The target is an SGNH hydrolase-type esterase domain-containing protein.

Target sequence: MPRASRTATKAEETEQAVNSTAETEKPQETANTNATEERFIYIGPTTNTGLVENTIFTGNRETVEKYLEPTIEKLPQVRLLIVATESLAVCKPKVKTAGTLLNKYYNDVLSLMRKPKED

Starting nanobody, numbered sequentially rather than by an antibody scheme: EVQLVESGGGLVKPGGSLRLSCAASGFTISTYTMAWFRQAPGKEREFVSAITWNGLLAYARSVKGRFTISRDNAKNSLYLQMNSLRAEDTAVYYCAATLRRGMPGQPDDYDYWGQGTLVTVSS

The two are predicted to dock like this:
Amino acid sequence: MPRASRTATKAEETEQAVNSTAETEKPQETANTNATEERFIYIGPTTNTGLVENTIFTGNRETVEKYLEPTIEKLPQVRLLIVATESLAVCKPKVKTAGTLLNKYYNDVLSLMRKPKED
Amino acid sequence: EVQLVESGGGLVKPGGSLRLSCAASGFTISTYTMAWFRQAPGKEREFVSAITWNGLLAYARSVKGRFTISRDNAKNSLYLQMNSLRAEDTAVYYCAATLRRGMPGQPDDYDYWGQGTLVTVSS
């Protein structure tokens, strides 16, 4: 049998096996919170678009970014401040440390939000 | 007409559990972002959790690992399972709904609100 573990692009299919173990009898998987979900945390400043600092998302990165697309369009560095929760211990101190990229992104978001907004 | 009606609040001891329900009528919750907010006396309304139109779950850090949001589209209802309750979880809990996308935690972005259900965590 060939290494059917070919391209990682089909990893999502393997996740569905774990996904199906969530077996709520809801036909729709209305739970949407299946067992293979990743967890992300937003470590940037609370935005004027409603994204609160330290909000934790359960899902995959694509789903997070699609949901946050309007915020990311206005504040592009927000994407770079969404990190895996298992990386939080490494990333959070960097956000507070001048000279790191994460600190730069944090301050970039703050700077973009200083512009007056009317609506 | 749109209504959100919360239930399941009450008095519970620290460490206890409650399950809040929010019955929606006048719209179908499966296409909305549905959220729970809470407001303690003298404090601003704060974000607790959301389940988004595309199935993403969002939680405030203060409730991470203790609270679980879910919805049942067949019953058009939203739920919040609250475990390991603490005195600081005491608040009126509100169900909210919006069609806006990408704006999970600001109360002003939610179009529909319930009347709230009181949760008191006290010995």
């Amino acid at each position: 049998m060939p290494r059917a573990s070919r391209t990682a692009t089909k990893a999502e299919e393997t996740e569905q096996a774990v996904n199906s173990t969530a077996e709520t009898e809801k036909p729709q998987e209305t739970a949407n919170t299946n067992a293979t979900e990743e967890r992300f945390i937003y470590i940037g400043p609370t935005t004027n678009t409603g994204l609160v600092e330290n909000t934790i998302f359960t899902g995959n990165r694509e789903t997070v970014e699609k949901y946050l697309e309007p915020t990311i369009e206005k504040l592009p560095q927000v994407r770079l401040l969404i990190v895996a929760t298992e990386s939080l211990a490494v990333c959070k101190p960097k956000v507070k440390t001048a000279g790191t990229l994460l600190n730069k992104y944090y301050n970039d978001v703050l700077s973009l939000m200083r512009k007056p907004k009317e609506d | 007409e749109v209504q959100l009606v919360e239930s399941g609040g009450g008095l519970v001891k620290p460490g206890g559990s409650l399950r809040l329900s929010c019955a929606a009528s006048g719209f179908t919750i499966s296409t909305y972002t549905m959220a729970w907010f809470r407001q303690a006396p003298g404090k601003e309304r704060e974000f607790v959790s959301a389940i988004t139109w595309n199935g993403l779950l969002a939680y405030a850090r203060s409730v991470k690992g203790r609270f679980t949001i879910s919805r049942d589209n067949a019953k058009n209802s939203l739920y919040l399972q609250m475990n390991s309750l603490r005195a600081e979880d005491t608040a009126v809990y509100y169900c909210a709904a919006t069609l806006r996308r990408g704006m999970p935690g600001q109360p002003d972005d939610y179009d529909y609100w319930g009347q709230g259900t009181l949760v008191t965590v006290s010995s």

All structures here are computed, so every effect on binding is a prediction, not a measurement.

## Round 1

What do A58I, Q106S and D109N do to the starting nanobody?

Predicted binding is far stronger, and this variant becomes the parent sequence. In CDR2, Ala58 rested against target Phe57; the larger Ile58 also reaches target Tyr67, plausibly filling hydrophobic space between the rings. In CDR3, Ser106 loosens the contact with target Gly50, while position 109 still grazes target Thr49. The pose shifts, and binder Arg101 gains a salt bridge to target Glu69 and packing against Pro70. No single edit can take the credit.

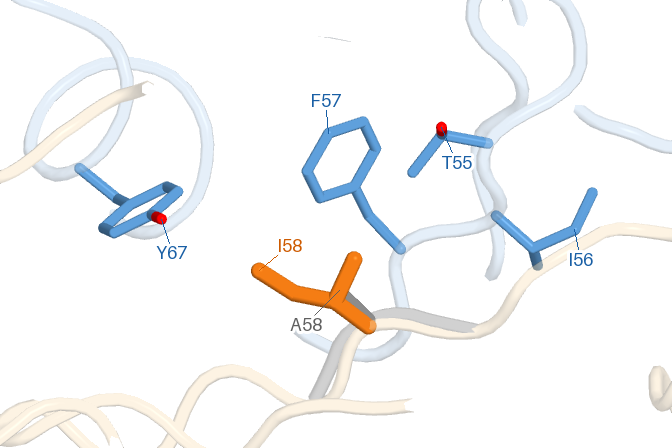
A58I near target Thr55, Ile56, Phe57 and Tyr67 (blue), with the old side chain (gray) overlaid on the pose of the new one (orange). The close-ups each come from a single predicted structure, whose polar contacts are dashed; the text follows the consensus of the predictions, so the two can differ.

## Round 2

How does S30Q, in CDR1, affect predicted affinity?

It is essentially unchanged, and the parent sequence stays. Neither serine nor glutamine makes lasting contact with the target.

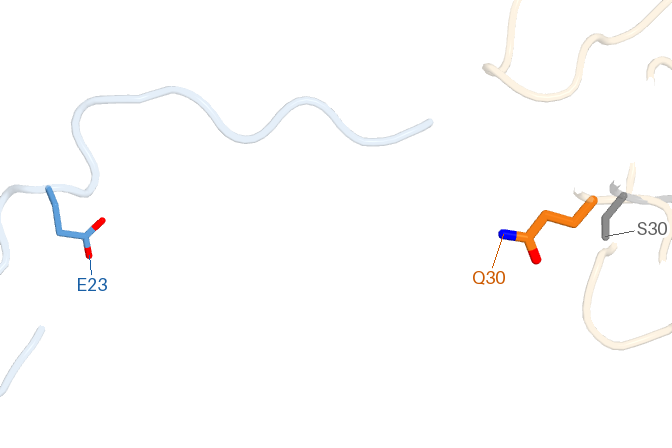
S30Q, shown with target Glu23.

## Round 3

Where does a variant with W53L, N54S and Y112D rank?

It scores below the parent sequence. In CDR2, Trp53 lay against target Tyr67, whereas Leu53 only brushes target Thr24. Ser54 keeps a faint contact with target Thr63 but not Lys66 or Tyr67, and binder position 112 remains unengaged. The pose moves, taking binder Pro104 off target Leu51. Lost aromatic packing may contribute, though it is not tested alone.

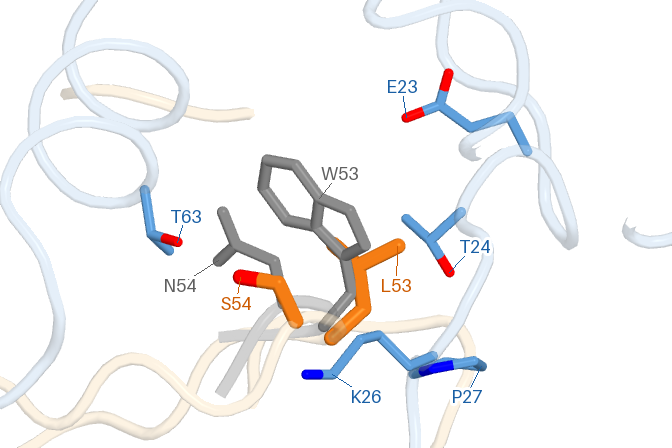
W53L and N54S with target Glu23, Thr24, Lys26, Pro27 and Thr63, the old binder overlaid on the new pose.

## Round 4

What happens with Y112Q, at the end of CDR3?

Predicted binding is about the same, so the edit is not kept. Neither side chain steadily engages the target, which probably explains the tolerance.

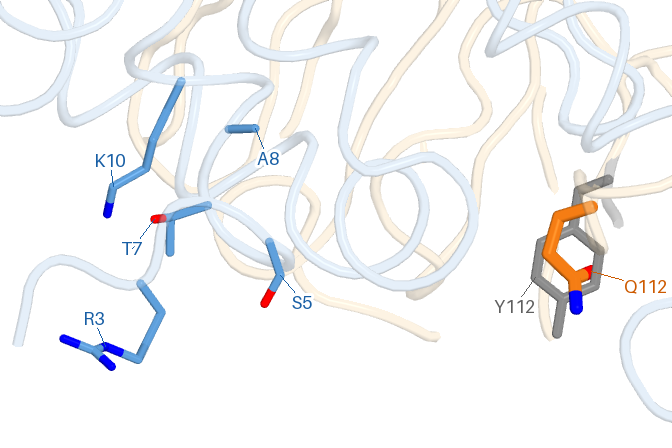
Y112Q with target Arg3, Ser5, Thr7, Ala8 and Lys10.

## Round 5

How do S30T, Y59I and G105R fare together?

They are predicted to diminish binding greatly. In the parent sequence, Ser30 has no stable contact, while Tyr59 and Gly105 form backbone hydrogen bonds with target Ile56 and Gly50, respectively. The variant cannot be placed reliably, so crowding by arginine at a close backbone contact is only a guess.

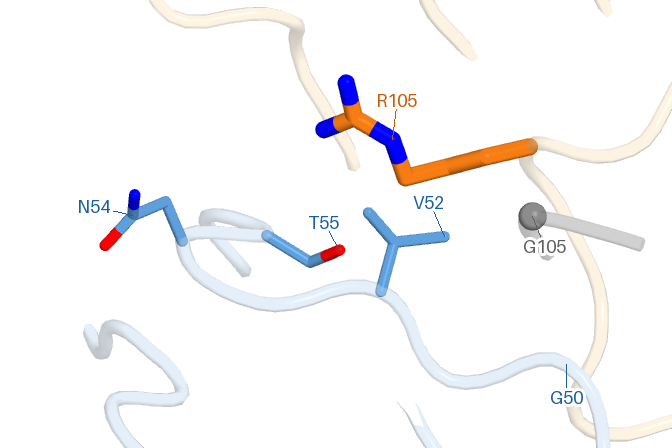
G105R with target Gly50, Val52, Asn54 and Thr55.

## Round 6

What follows from W53R, R101K and G102M?

Predicted affinity is far lower, and no dependable pose emerges. All three original residues contact target Tyr67. Arg101 also pairs with target Glu69 and hydrogen-bonds to the Lys66 backbone, while Gly102 bonds through its backbone to target Tyr67 and Thr71. Lysine keeps the charge but has fewer hydrogen-bond donors, and methionine may not fit where glycine does; the cause remains unresolved.

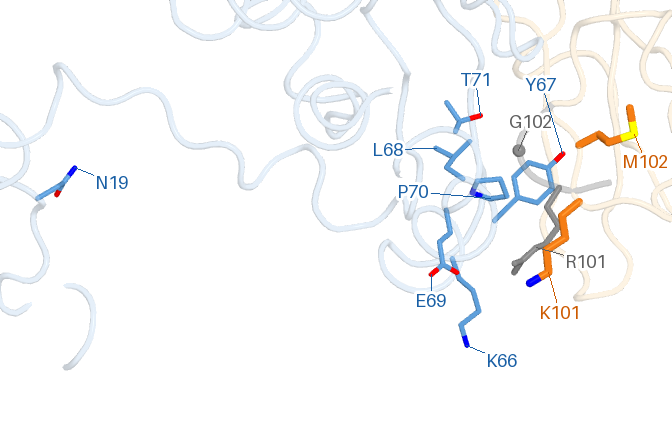
R101K and G102M with target Asn19 and Lys66 through Thr71.

## Round 7

How does the pair Y59F and M103Q compare with the parent sequence?

It gives a better predicted binder, and both edits carry forward. Phe59 retains the backbone bond to target Ile56, which needs no hydroxyl, and Gln103 sits against target Thr49 as methionine did. Binder Asn54 now packs against target Thr63. The edited residues' own contacts do not explain the gain.

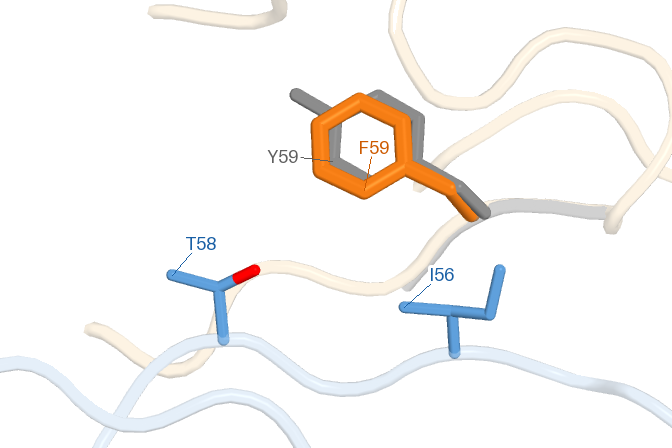
Y59F with target Ile56 and Thr58.

## Round 8

What is the effect of T33Q, F59Y and G105N?

Predicted binding is much weaker. In CDR1, Gln33 turns a faint contact with target Tyr67 into packing and a hydrogen bond. Tyr59 keeps the bond to target Ile56. Asn105 trades the backbone bond with target Gly50 for bonds to Val52 and Thr55. As the pose shifts, binder Trp53 and Arg101 lose their packing against target Tyr67. The added polar contacts apparently fail to repay what is displaced.

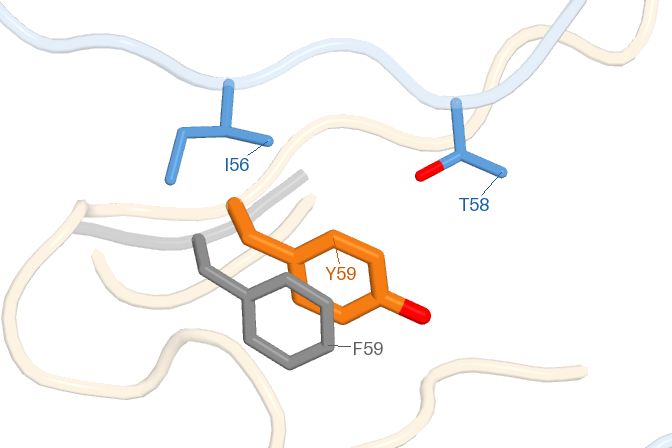
F59Y with target Ile56 and Thr58.

## Round 9

What does I58L do on its own?

The variant scores far below the parent sequence. Ile58 contacts target Phe57 and Tyr67; leucine keeps Phe57 but meets Thr55 instead of Tyr67. The binder repositions, and its Trp53 moves from target Tyr67 to Lys66. Since these side chains are hydrophobic isomers, branching shape seems to matter here.

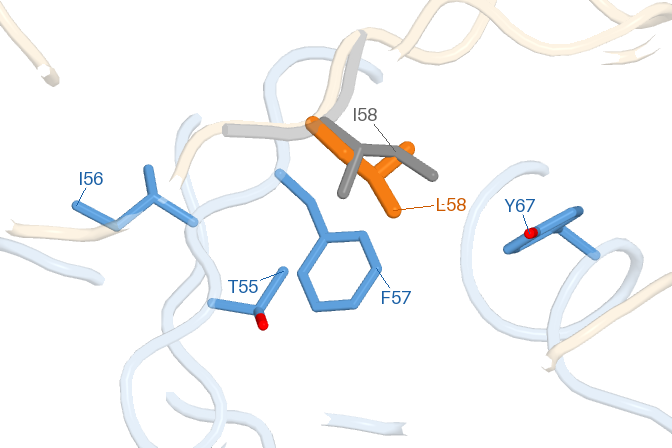
I58L with target Thr55, Ile56, Phe57 and Tyr67.

## Round 10

Where do R101L, N109F and Y112F leave predicted affinity?

It is much lower. Leu101 still lies against target Tyr67 and Pro70, but loses the salt bridge to Glu69 and the hydrogen bond to Lys66. Phe109 gives up a slight contact with target Thr49, Phe112 stays unengaged, and the pose changes. Losing arginine's polar contacts is a likely cause, although the other edits could contribute.

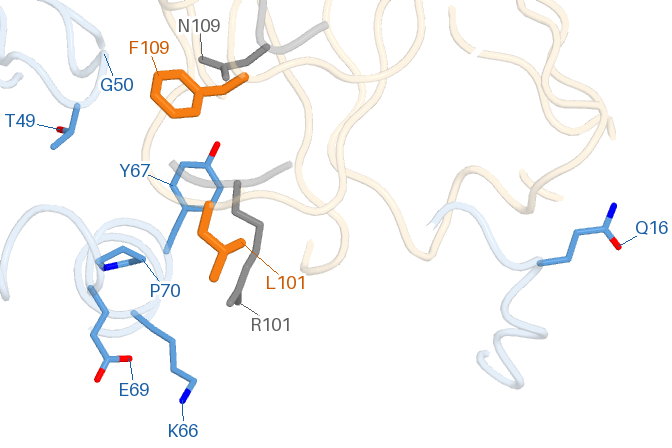
R101L and N109F with target Gln16, Thr49, Gly50, Lys66, Tyr67, Glu69 and Pro70.

## Round 11

What kind of binder results from I58Q, P104I and D111S?

It is a far poorer predicted binder, with no trustworthy placement on the target. Ile58 had packed against target Phe57 and Tyr67, and Pro104 against target Leu51 and Tyr67; Asp111 had no steady partner. Putting a polar group beside aromatic rings, or removing proline's rigidity from CDR3, could account for this.

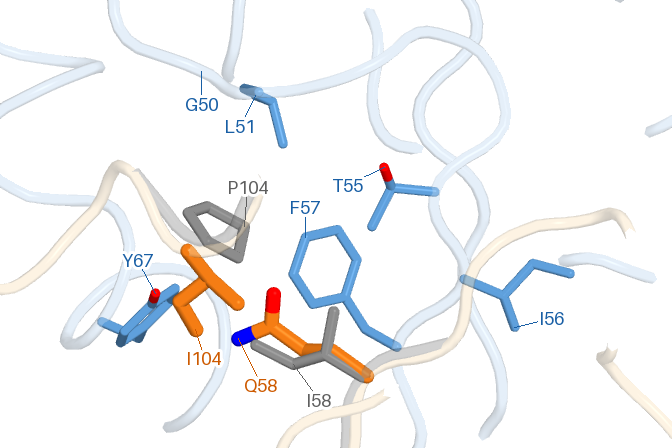
I58Q and P104I, overlaid on the earlier pose, with target Gly50, Leu51, Thr55, Ile56, Phe57 and Tyr67.

## Round 12

How does the binder respond to L57F in CDR2?

Its predicted binding is weaker. The backbone bond to target Thr58 survives, but leucine's packing against that residue goes, as does a hydrogen bond to it from binder Lys64. The flat, rigid ring may fit this spot less well.

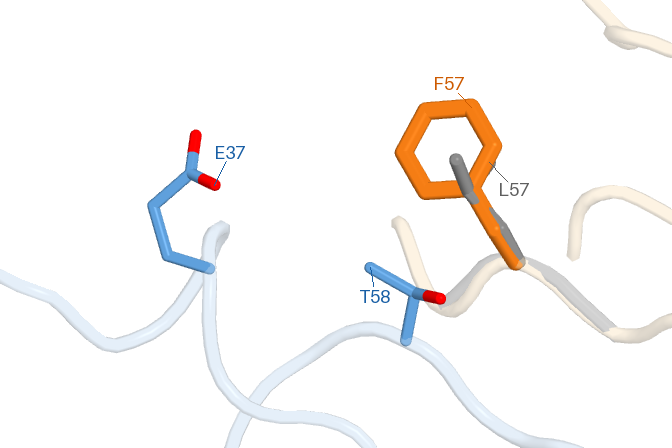
L57F with target Glu37 and Thr58.

## Round 13

What comes of combining R101L, Q103V and G105R in CDR3?

The set is predicted to diminish binding sharply, and the pose becomes uncertain. It removes the charge that paired with target Glu69, changes the residue against target Thr49 and adds bulk beside target Gly50. R101L and G105R each appeared in an earlier large loss, which casts suspicion on both without isolating either.

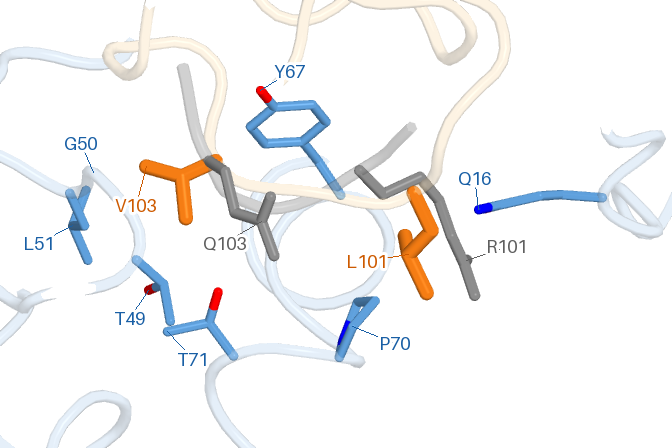
R101L and Q103V, overlaid on the earlier pose, with target Gln16, Thr49, Gly50, Leu51, Tyr67, Pro70 and Thr71.

## Round 14

How does N54S rank by itself?

It scores far below the parent sequence. Binder Asn54 packs against target Thr63, which the shorter serine scarcely reaches. The pose shifts, binder Trp53 leaves target Tyr67, and binder Lys64 loses its bond to target Thr58. Asparagine may help seat CDR2, which also fits round 3.

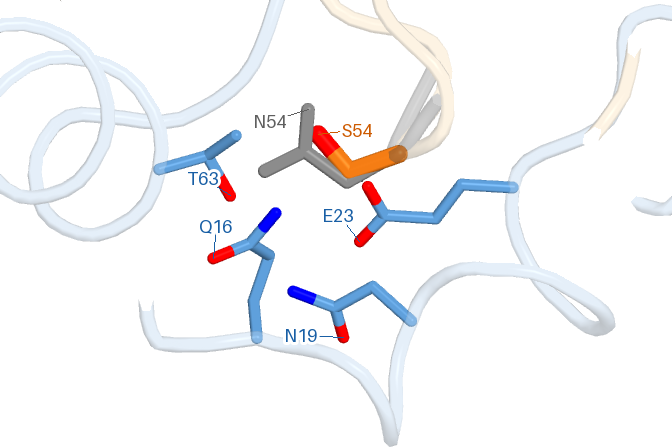
N54S with target Gln16, Asn19, Glu23 and Thr63, the old binder overlaid on the new pose.

## Round 15

What does Q103G do in CDR3?

It is predicted to boost binding and is kept. Gln103 rested against target Thr49, while glycine only skims target Thr49, Gly50, Leu51, Tyr67 and Thr71. These light contacts do not clearly explain the gain; glycine may let the loop settle more comfortably than methionine or glutamine does.

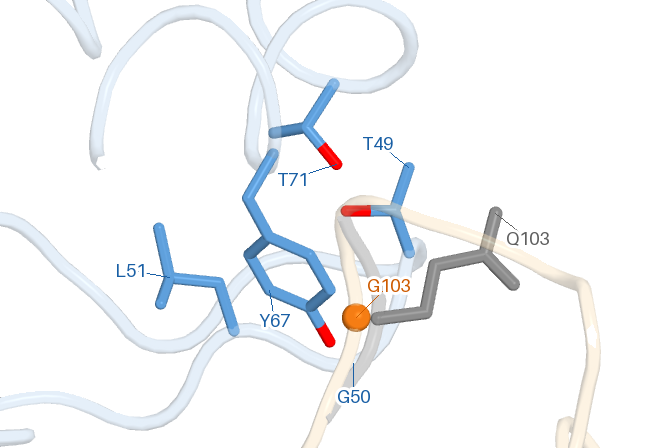
Q103G with target Thr49, Gly50, Leu51, Tyr67 and Thr71.

## What the target wants

The best design overall carries A58I, Y59F, M103G, Q106S and D109N, and its predicted binding is far stronger than the starting nanobody's.

Final sequence: EVQLVESGGGLVKPGGSLRLSCAASGFTISTYTMAWFRQAPGKEREFVSAITWNGLLIFARSVKGRFTISRDNAKNSLYLQMNSLRAEDTAVYYCAATLRRGGPGSPDNYDYWGQGTLVTVSS

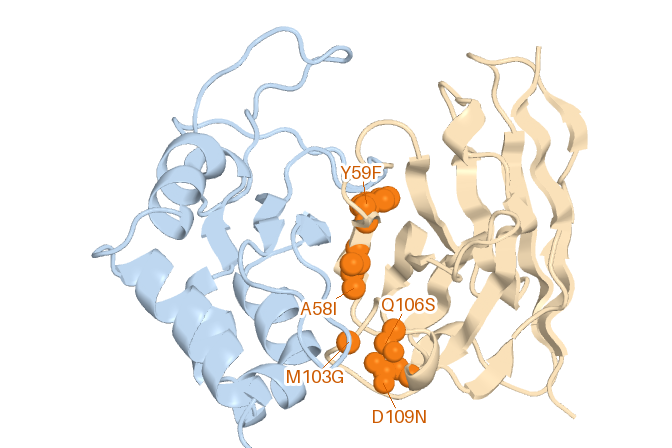
The final complex, with the target pale blue, the binder pale orange and side chains that differ from the start as orange spheres.

The predictions favor a binder that surrounds target Tyr67 with CDR2 and CDR3. In CDR2, that means isoleucine at 58 spanning target Phe57 and Tyr67, asparagine at 54 against target Thr63, and leucine at 57 along target Thr58, each supported by a single edit. Aromatic Trp53 and the untested Thr52 and Leu56 add packing, while Phe59 bonds to the target backbone.

In CDR3, they favor glycine at 103. Combined edits also suggest keeping Arg101 opposite target Glu69, Pro104 against target Leu51 and Tyr67, and glycines at 102 and 105 for close backbone bonds. Binder positions 30 and 112 accept glutamine with little predicted effect. The models disfavor leucine at 58, serine at 54 and phenylalanine at 57, and probably also bulk at 102 or 105 and loss of the charge at 101.